# Side-chain edits to a minibinder for a phage head-tail adapter protein

A tyrosine on one strand of the target, lying against the binder's first helix, was the landmark of this site. The target was the phage head-tail adapter protein from Dielma fastidiosa, possibly a single domain of it, and the binder was a helical design of 92 residues. All structures and outcomes described here were model predictions, and none was checked by experiment.

Target sequence: METTIQLFNEVSLSYDADGNANIADSRTVFAEVCSIGSNEFYKAAVNGLKASKMFRVFFADYHNENMVLFNHEVQAVYRTYYDEKSDKYELYCNEV

Starting binder sequence: NMSKAERQAQGLQQVKAIISTILIKLSRPGVDKKAVLKEGLESFKKARKNPDLAPFASKDELKKLLTERRKMHKGAGNKRAVAAVDDDLAAL

The two are predicted to dock like this:
């Protein structure tokens, strides 16, 4: 599925009194939204992580941010992989 | 075929994601801080079973990061953020 996501660093995130996330400084980029395969989910789980989504973003759009906002959900990047053939980063994210 | 340094760098990234998850959940209004910390420390327990993550996945490391955040907020004059970090430290 292709969509947009917001890339940001954790320091930009705050919550208001109603529990709404506010992100002071983010970058909206195009992304392909991918499900986590069972092998990746299991490997992450044994390390104490709960893998949720993988996002494929263009190399030029990724500036090493550690957080993703997608569909109103904050996620933390726990692993990256650069796919040279497509010139894209794969951002493996866990539930927050 | 990865070097030890590369494995540890990847392990650190994974533990930082666990820590970020803990800290973000603690910042949500009305959160049960004891429950968030219990869940986060269980994640650390799992991470410590992996030698590439173990050096980074401890209560002491979480305390260090909270203390660094407190210093940053105090230097910026953000009294509310300092108090929030103090509450997090007290809940540990």

Helix 1 of the binder ran from target Tyr78 and Leu49 toward target Val96 and Tyr15. Helix 2 and the following loop met target Asn47 and Gly48, while Arg69 in helix 3 formed a salt bridge with target Glu10. Each step applied edits to the binder and was compared with the current lead, initially the starting design. Edits were carried forward only where stated.

## Helix 1 and its flanking contacts

Step 1 was Q13K+T21I, both in helix 1. Binder Gln13 had rested on target Tyr78, and Thr21 had hydrogen-bonded to target Asn94 while touching Val96. Predicted binding was essentially unchanged. The lysine formed a hydrogen bond with target Thr80, and the isoleucine packed against target Ala76, Asn94 and Val96. Gains and losses may have balanced.

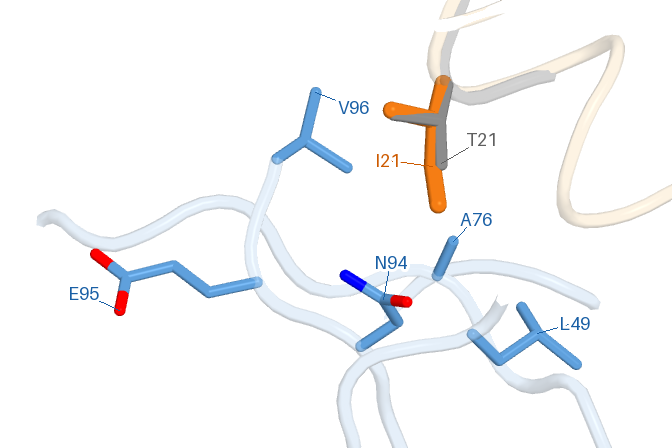
T21I near target Ala76, Asn94 and Val96, with the old side chain gray, the new one orange and target residues blue. Dashes in these pictures mark polar contacts in a single prediction; the text follows the consensus of the predictions, so the two can differ.

In step 2, P29H+A47L replaced a loop proline lying on target Tyr15 and Gly19 and a helix 2 alanine that grazed target Asn47. The variant underperformed by a wide margin in silico. The leucine reached target Asn47, but the histidine scarcely met Gly19, and binder Ser20 and Arg28 lost hydrogen bonds to target Glu10 and Tyr15, respectively. Proline's rigid ring may have helped position the loop, though neither edit was isolated.

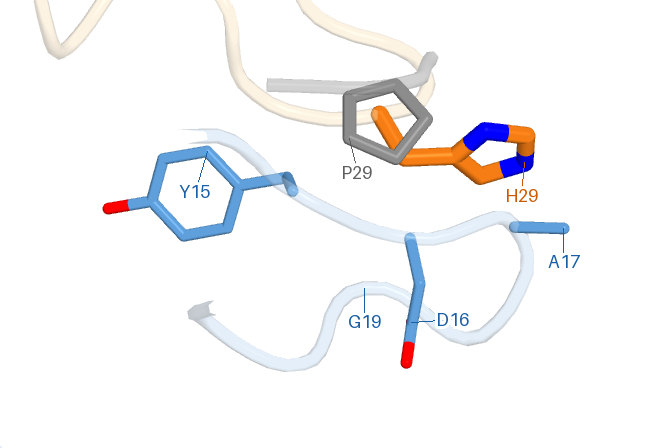
P29H beside target Tyr15 and Gly19.

Step 3 introduced Q14E+K46R. Binder Gln14 had hydrogen-bonded to target Asn47 and packed on Leu49 and Tyr78, while Lys46 in helix 2 had covered target Gly48. The design performed on a par with the current lead in silico. Both replacements resembled the originals in shape and kept their contacts, which probably explained the tolerance.

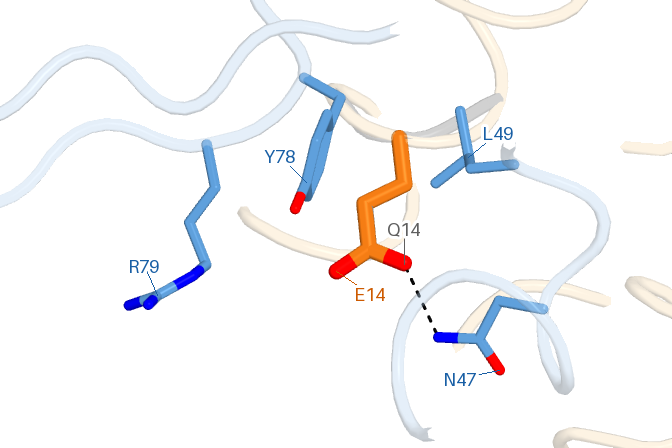
Q14E among target Asn47, Leu49 and Tyr78.

A17L+L53V followed in step 4. In the binder, Ala17 had faced target Tyr78, and the loop residue Leu53 had leaned on target Asn47. The pair was predicted to impair binding severely. The new leucine touched target Leu49 and Tyr78, but binder Gln13 and Gln14 lost their packing there, and the shorter valine had no stable contact. Crowding around the tyrosine or the lost support at position 53 could have been responsible.

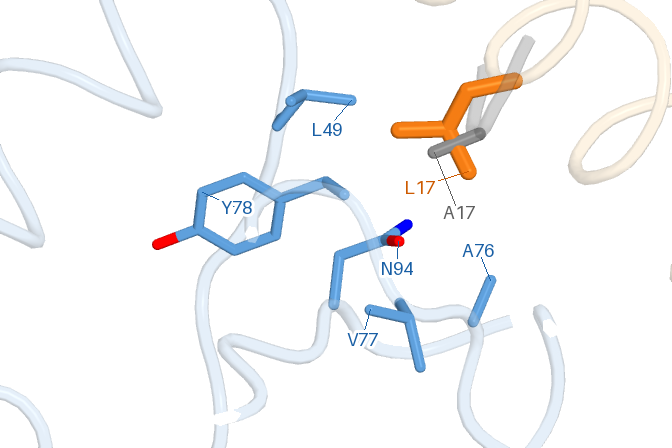
A17L near target Leu49 and Tyr78.

Step 5, I24Q+K46M, altered the binder isoleucine nestled among target Glu10, Leu13, Tyr15, Met67 and Val96, together with the lysine over target Gly48. It underperformed in silico. The glutamine hydrogen-bonded to target Tyr15 but retained packing only with Met67 and Val96, whereas the methionine added target Val46. Placing a polar amide in a largely hydrophobic patch was the likelier cost.

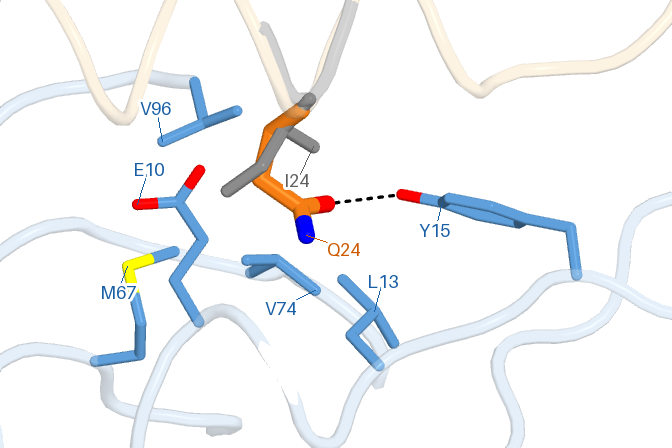
I24Q surrounded by target Glu10, Leu13, Tyr15, Met67 and Val96.

## Around target Asn47, Tyr78 and Val11

Step 6 combined Q14I+D88L. Binder Gln14 had linked target Asn47, Leu49 and Tyr78; Asp88 in helix 4 had no persistent target contact. This design outperformed the current lead in silico and replaced it, with both edits carried forward. The isoleucine touched only target Asn47, and the leucine stayed off the interface. Elsewhere, binder Gln10 and Gln13 gained target Arg79, and binder His73 gained target Glu10, although some other packing lapsed. These contacts did not clearly explain the gain. Leucine favors helices more than aspartate does, so an effect on the binder's own fold was possible.

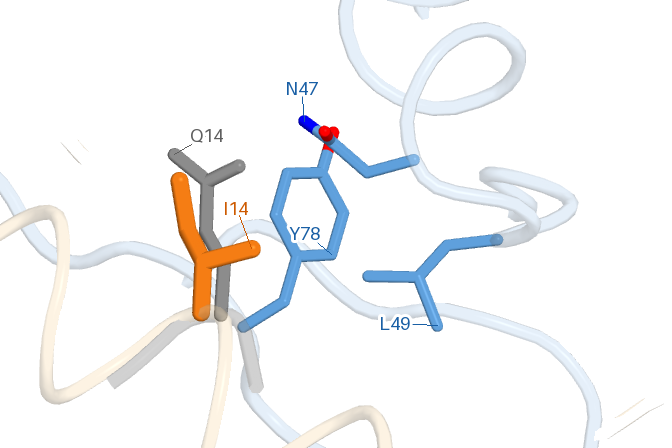
Q14I beside target Asn47, Leu49 and Tyr78.

For step 7, Q13V+K25F changed two helix 1 residues: the glutamine on target Tyr78 and Arg79, and the lysine on target Val96. A large loss of binding was predicted. The valine kept only target Tyr78, the phenylalanine still touched Val96, and binder Arg80 lost a hydrogen bond to the backbone of target Tyr15. Valine's low helix propensity or the bulky ring might have disturbed the fit.

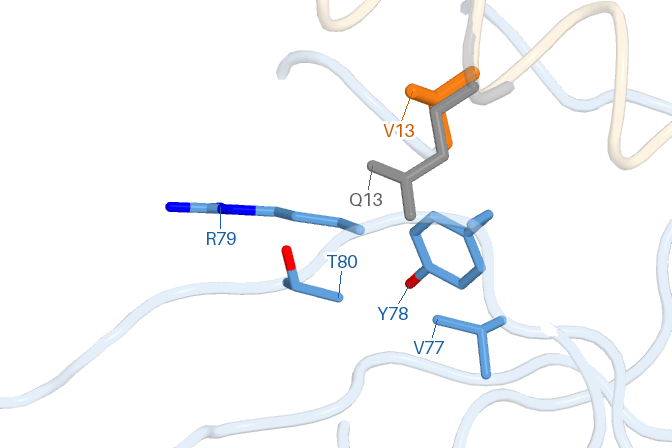
Q13V next to target Tyr78 and Arg79.

Step 8 tested A17L+S20G, at the binder alanine facing target Tyr78 and the serine hydrogen-bonded to target Glu10. The variant strongly underperformed in silico. The leucine packed on target Ala76 and Tyr78, binder Gln13 again lost the tyrosine, and the glycine offered no side-chain hydrogen bond. A17L had now appeared in two large declines, which made it suspect, although glycine could also have loosened the helix.

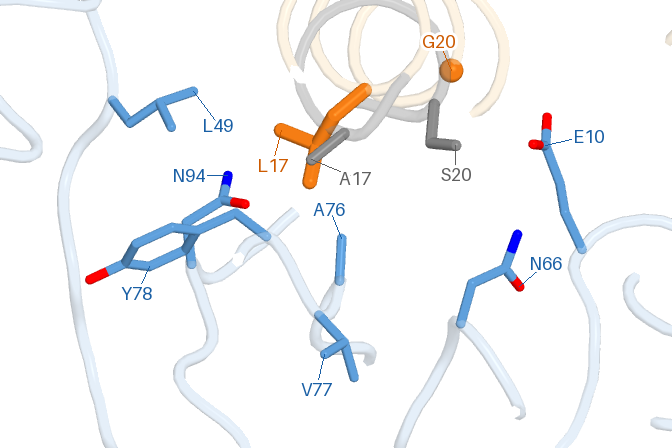
A17L+S20G near target Glu10, Ala76 and Tyr78.

Helix 3 was edited in step 9 with M72F+A76I, where both original binder residues had only brushed target Val11. The edits were predicted to impair binding. The phenylalanine settled on that valine and the isoleucine remained marginal, while binder Arg69 and His73 lost packing with target Glu10. The added bulk may have shifted the helix away from the glutamate.

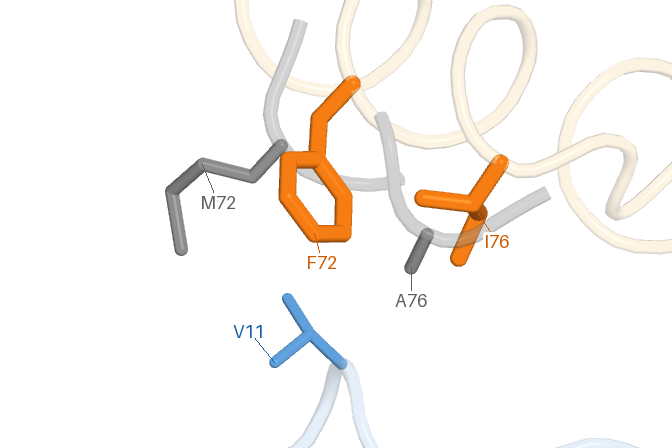
M72F+A76I beside target Val11.

Step 10, Q10D+A17E, placed acids in helix 1, where the glutamine had touched target Arg79 and the alanine target Tyr78. In silico it underperformed substantially. The aspartate met target Arg79 without a salt bridge, and the glutamate lay against target Val77 and Tyr78. Partly burying an unpaired charge was a plausible penalty, though the aspartate could have contributed.

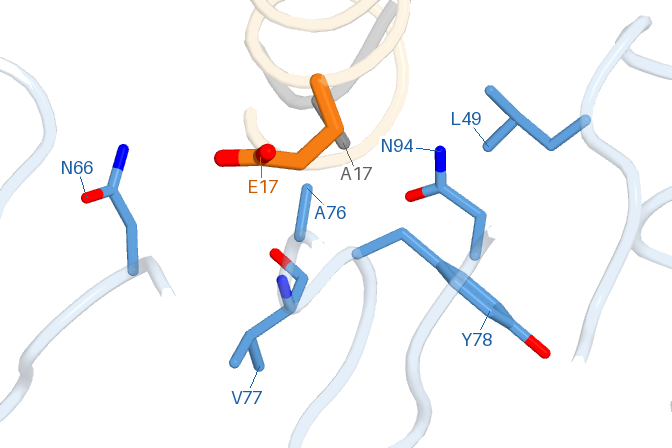
A17E near target Val77 and Tyr78.

## Along helix 1, from target Tyr15 to Tyr78

In step 11, S27V+P29V replaced the last serine of helix 1, which skimmed target Tyr15, and the proline then resting on target Ala17 and Gly19. Binding was predicted to suffer. Binder Val27 packed on target Tyr15, and Val29 kept only Gly19. Hydrogen bonds from binder Arg28, Asn78 and Arg80 to the target's Leu13–Tyr15 segment disappeared. As in step 2, removal of the proline coincided with a disturbed polar network, suggesting a structural role.

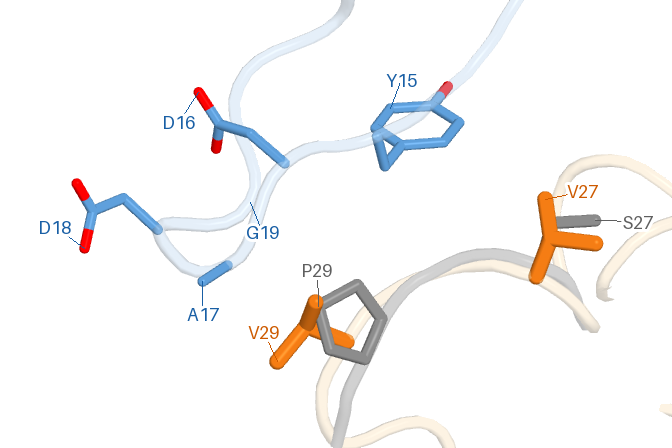
S27V+P29V along target Tyr15, Ala17 and Gly19.

Step 12 applied S20T+L53F to the binder serine bonded to target Glu10 and the leucine on target Asn47. No appreciable change in binding was predicted. Threonine preserved the hydrogen bond and added packing, and phenylalanine still reached target Asn47. Each apparently filled its predecessor's role.

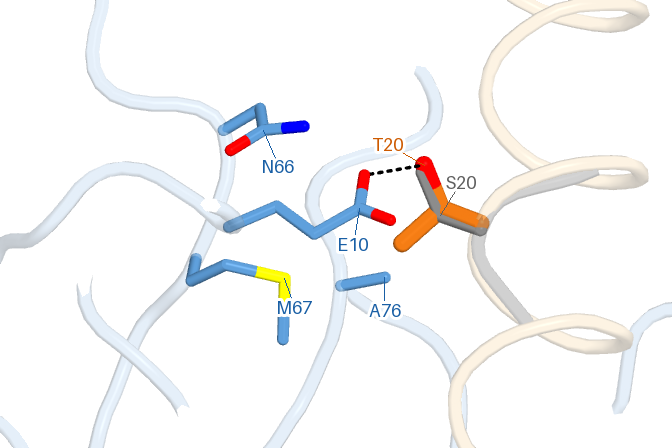
S20T facing target Glu10.

Q13Y+S20R made up step 13, replacing the binder glutamine on target Tyr78 and Arg79 and the serine bonded to target Glu10. The result matched the current lead in silico. The tyrosine added target Val77, and the arginine formed a salt bridge with target Glu10 and hydrogen bonds to the backbone of Asn66 and Val77. However, binder Ile14 lost target Asn47, and binder Arg69 lost packing on Glu10, perhaps offsetting the additions.

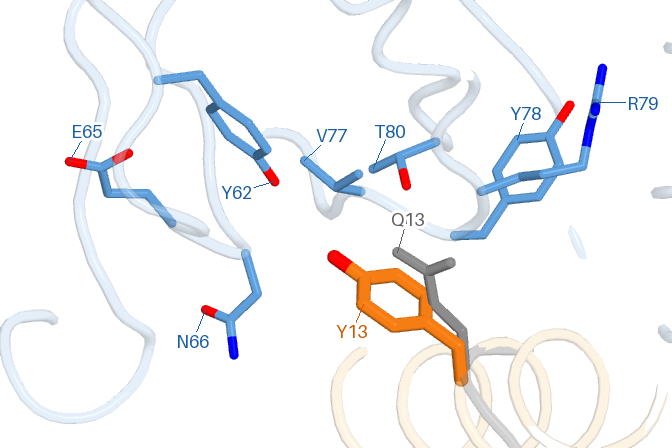
Q13Y near target Val77, Tyr78 and Arg79.

Step 14 was I14Q+T21I. Binder Ile14 had touched only target Asn47, and Thr21 had contacted target Asn94 and Val96. The combination was predicted to improve binding and became the current lead, retaining D88L. The restored glutamine regained its hydrogen bond to target Asn47 and its packing on Leu49 and Tyr78. Ile21 spanned target Ala76, Asn94 and Val96, and binder Ser43 engaged target Gly48. Isoleucine plausibly suited this partly nonpolar surface, but T21I had brought no gain alongside Q13K in step 1, so neither edit could be credited alone.

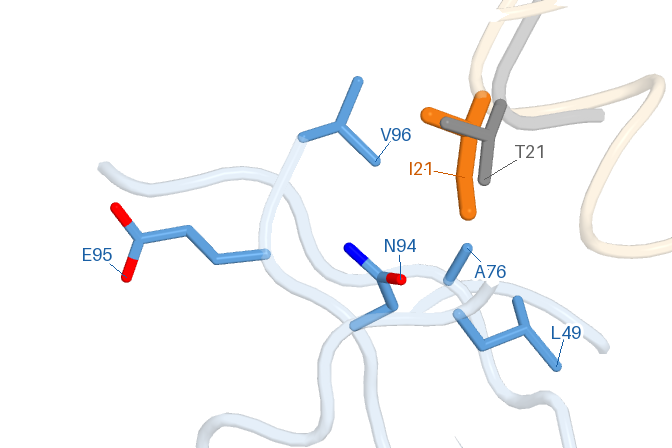
T21I among target Ala76, Asn94 and Val96.

Step 15 introduced Q13L+A17I at two binder positions on target Tyr78, the first of which also touched Arg79. Predicted binding held about level. The leucine kept only the tyrosine, while the isoleucine packed on target Val77 and Tyr78. Size alone therefore seemed insufficient to explain the earlier results at position 17; side-chain shape, partner edits or the changed lead may have mattered.

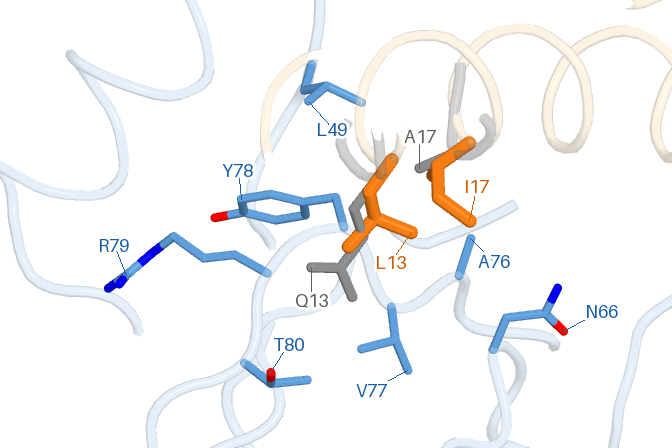
Q13L+A17I near target Val77, Tyr78 and Arg79.

## The rim of the interface

In step 16, R28Q+A76Y replaced the binder loop arginine that packed on and hydrogen-bonded to target Tyr15 and Val96, and the helix 3 alanine grazing target Val11. The variant neither outperformed nor underperformed in silico. The glutamine held target Tyr15 but released Val96, and the tyrosine packed on target Val11. The retained bond to Tyr15 may have been the more useful one.

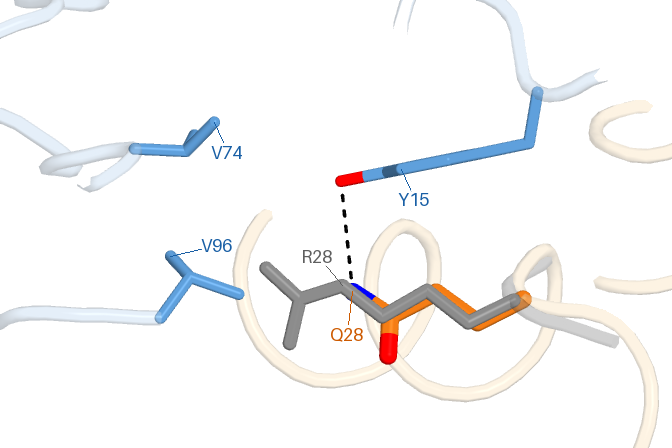
R28Q beside target Tyr15 and Val96.

Step 17, N50Q+A76L, changed a binder loop asparagine hydrogen-bonded to target Asn47 and the same alanine near target Val11. Binding was predicted to stay much the same. The longer amide bonded to the backbone of target Val46 and still touched Asn47, while the leucine reached target Val11. Helix 3 lost packing on target Glu10, so contacts seemed to have been exchanged without net benefit.

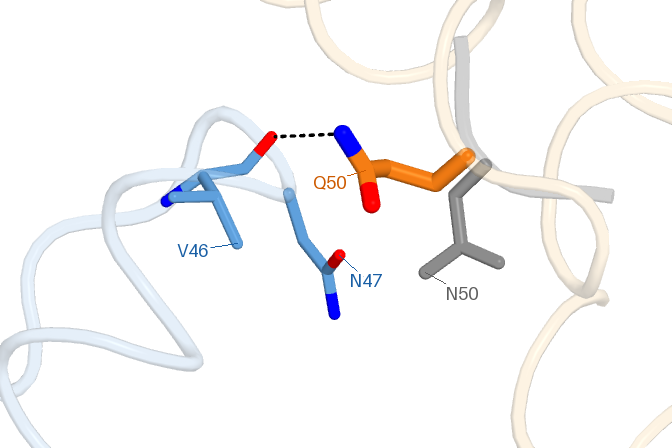
N50Q next to target Val46 and Asn47.

Q13K+K46M was examined in step 18, at the binder glutamine on target Tyr78 and Arg79 and the lysine over target Gly48. It performed comparably to the current lead in silico. The new lysine kept target Tyr78 and hydrogen-bonded to Thr80, and the methionine covered target Val46 and Gly48. Tolerance of K46M here pointed further to I24Q as the liability in step 5.

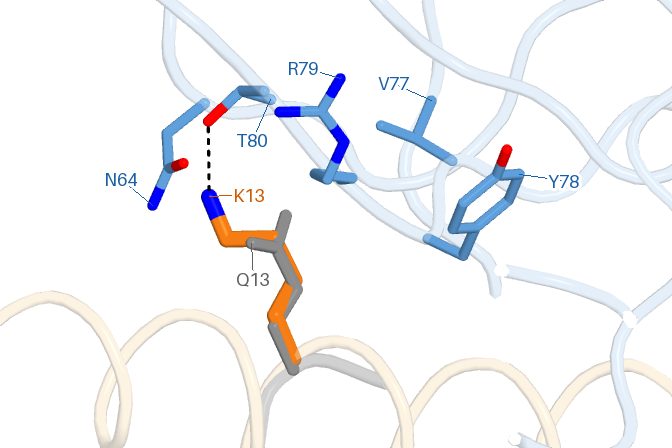
Q13K near target Tyr78, Arg79 and Thr80.

Step 19 applied Q13E+K46L to the same binder residues, which lay on target Tyr78 and Arg79 and on target Gly48, respectively. Predicted binding again showed little change. The glutamate made only glancing contact with the tyrosine, and the leucine stayed on the glycine. Neither position appeared to depend on a particular charge.

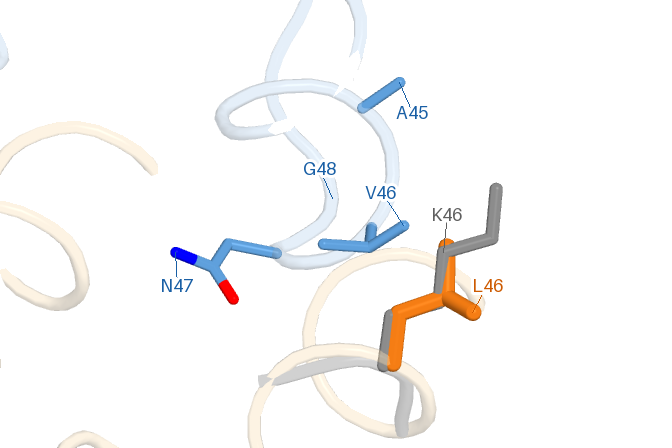
K46L beside target Val46, Asn47 and Gly48.

## The interface as a whole

The best design was the lead from step 14, which differed from the start by T21I+D88L. It outperformed the starting design by a large margin in silico, and its interface was predicted with confidence.

Final binder sequence: NMSKAERQAQGLQQVKAIISIILIKLSRPGVDKKAVLKEGLESFKKARKNPDLAPFASKDELKKLLTERRKMHKGAGNKRAVAAVDDLLAAL

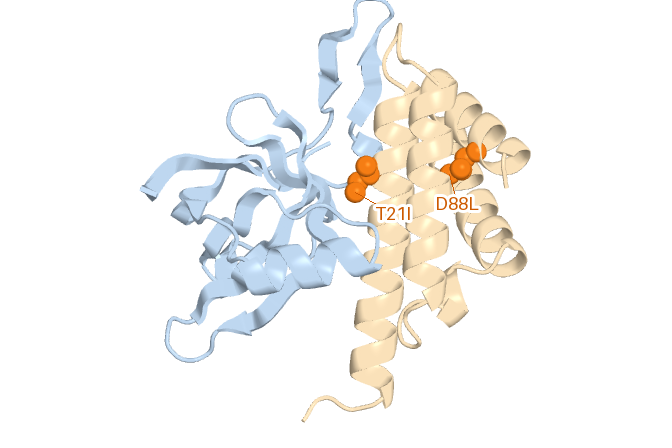
The final complex, with the target pale blue, the binder pale orange and side chains that differ from the start as orange spheres.

The predictions favored a binder with a hydrophobic center on helix 1: Ile18 on target Leu49, Ile21 across target Ala76, Asn94 and Val96, and Ile24 against target Leu13, Tyr15, Met67 and Val96. Polar partners surrounded it, with binder Gln14 at target Asn47, a hydrogen-bond donor at position 20 and Arg69 at target Glu10, and arginine or glutamine at position 28 bonding to target Tyr15. The favored design also kept Pro29 in the loop, a sizable nonpolar residue at position 53 by target Asn47, and Leu88 away from the target.

Facing target Tyr78, alanine sufficed at binder position 17 and isoleucine was tolerated. Positions 13, 46 and 76 accepted varied side chains without predicted benefit. The predictions argued most against leucine or glutamate at 17, glycine at 20, glutamine at 24 and replacement of Pro29, and also against the pairs Q13V+K25F and M72F+A76I. Because all edits came in pairs, these single-position preferences remained inferences.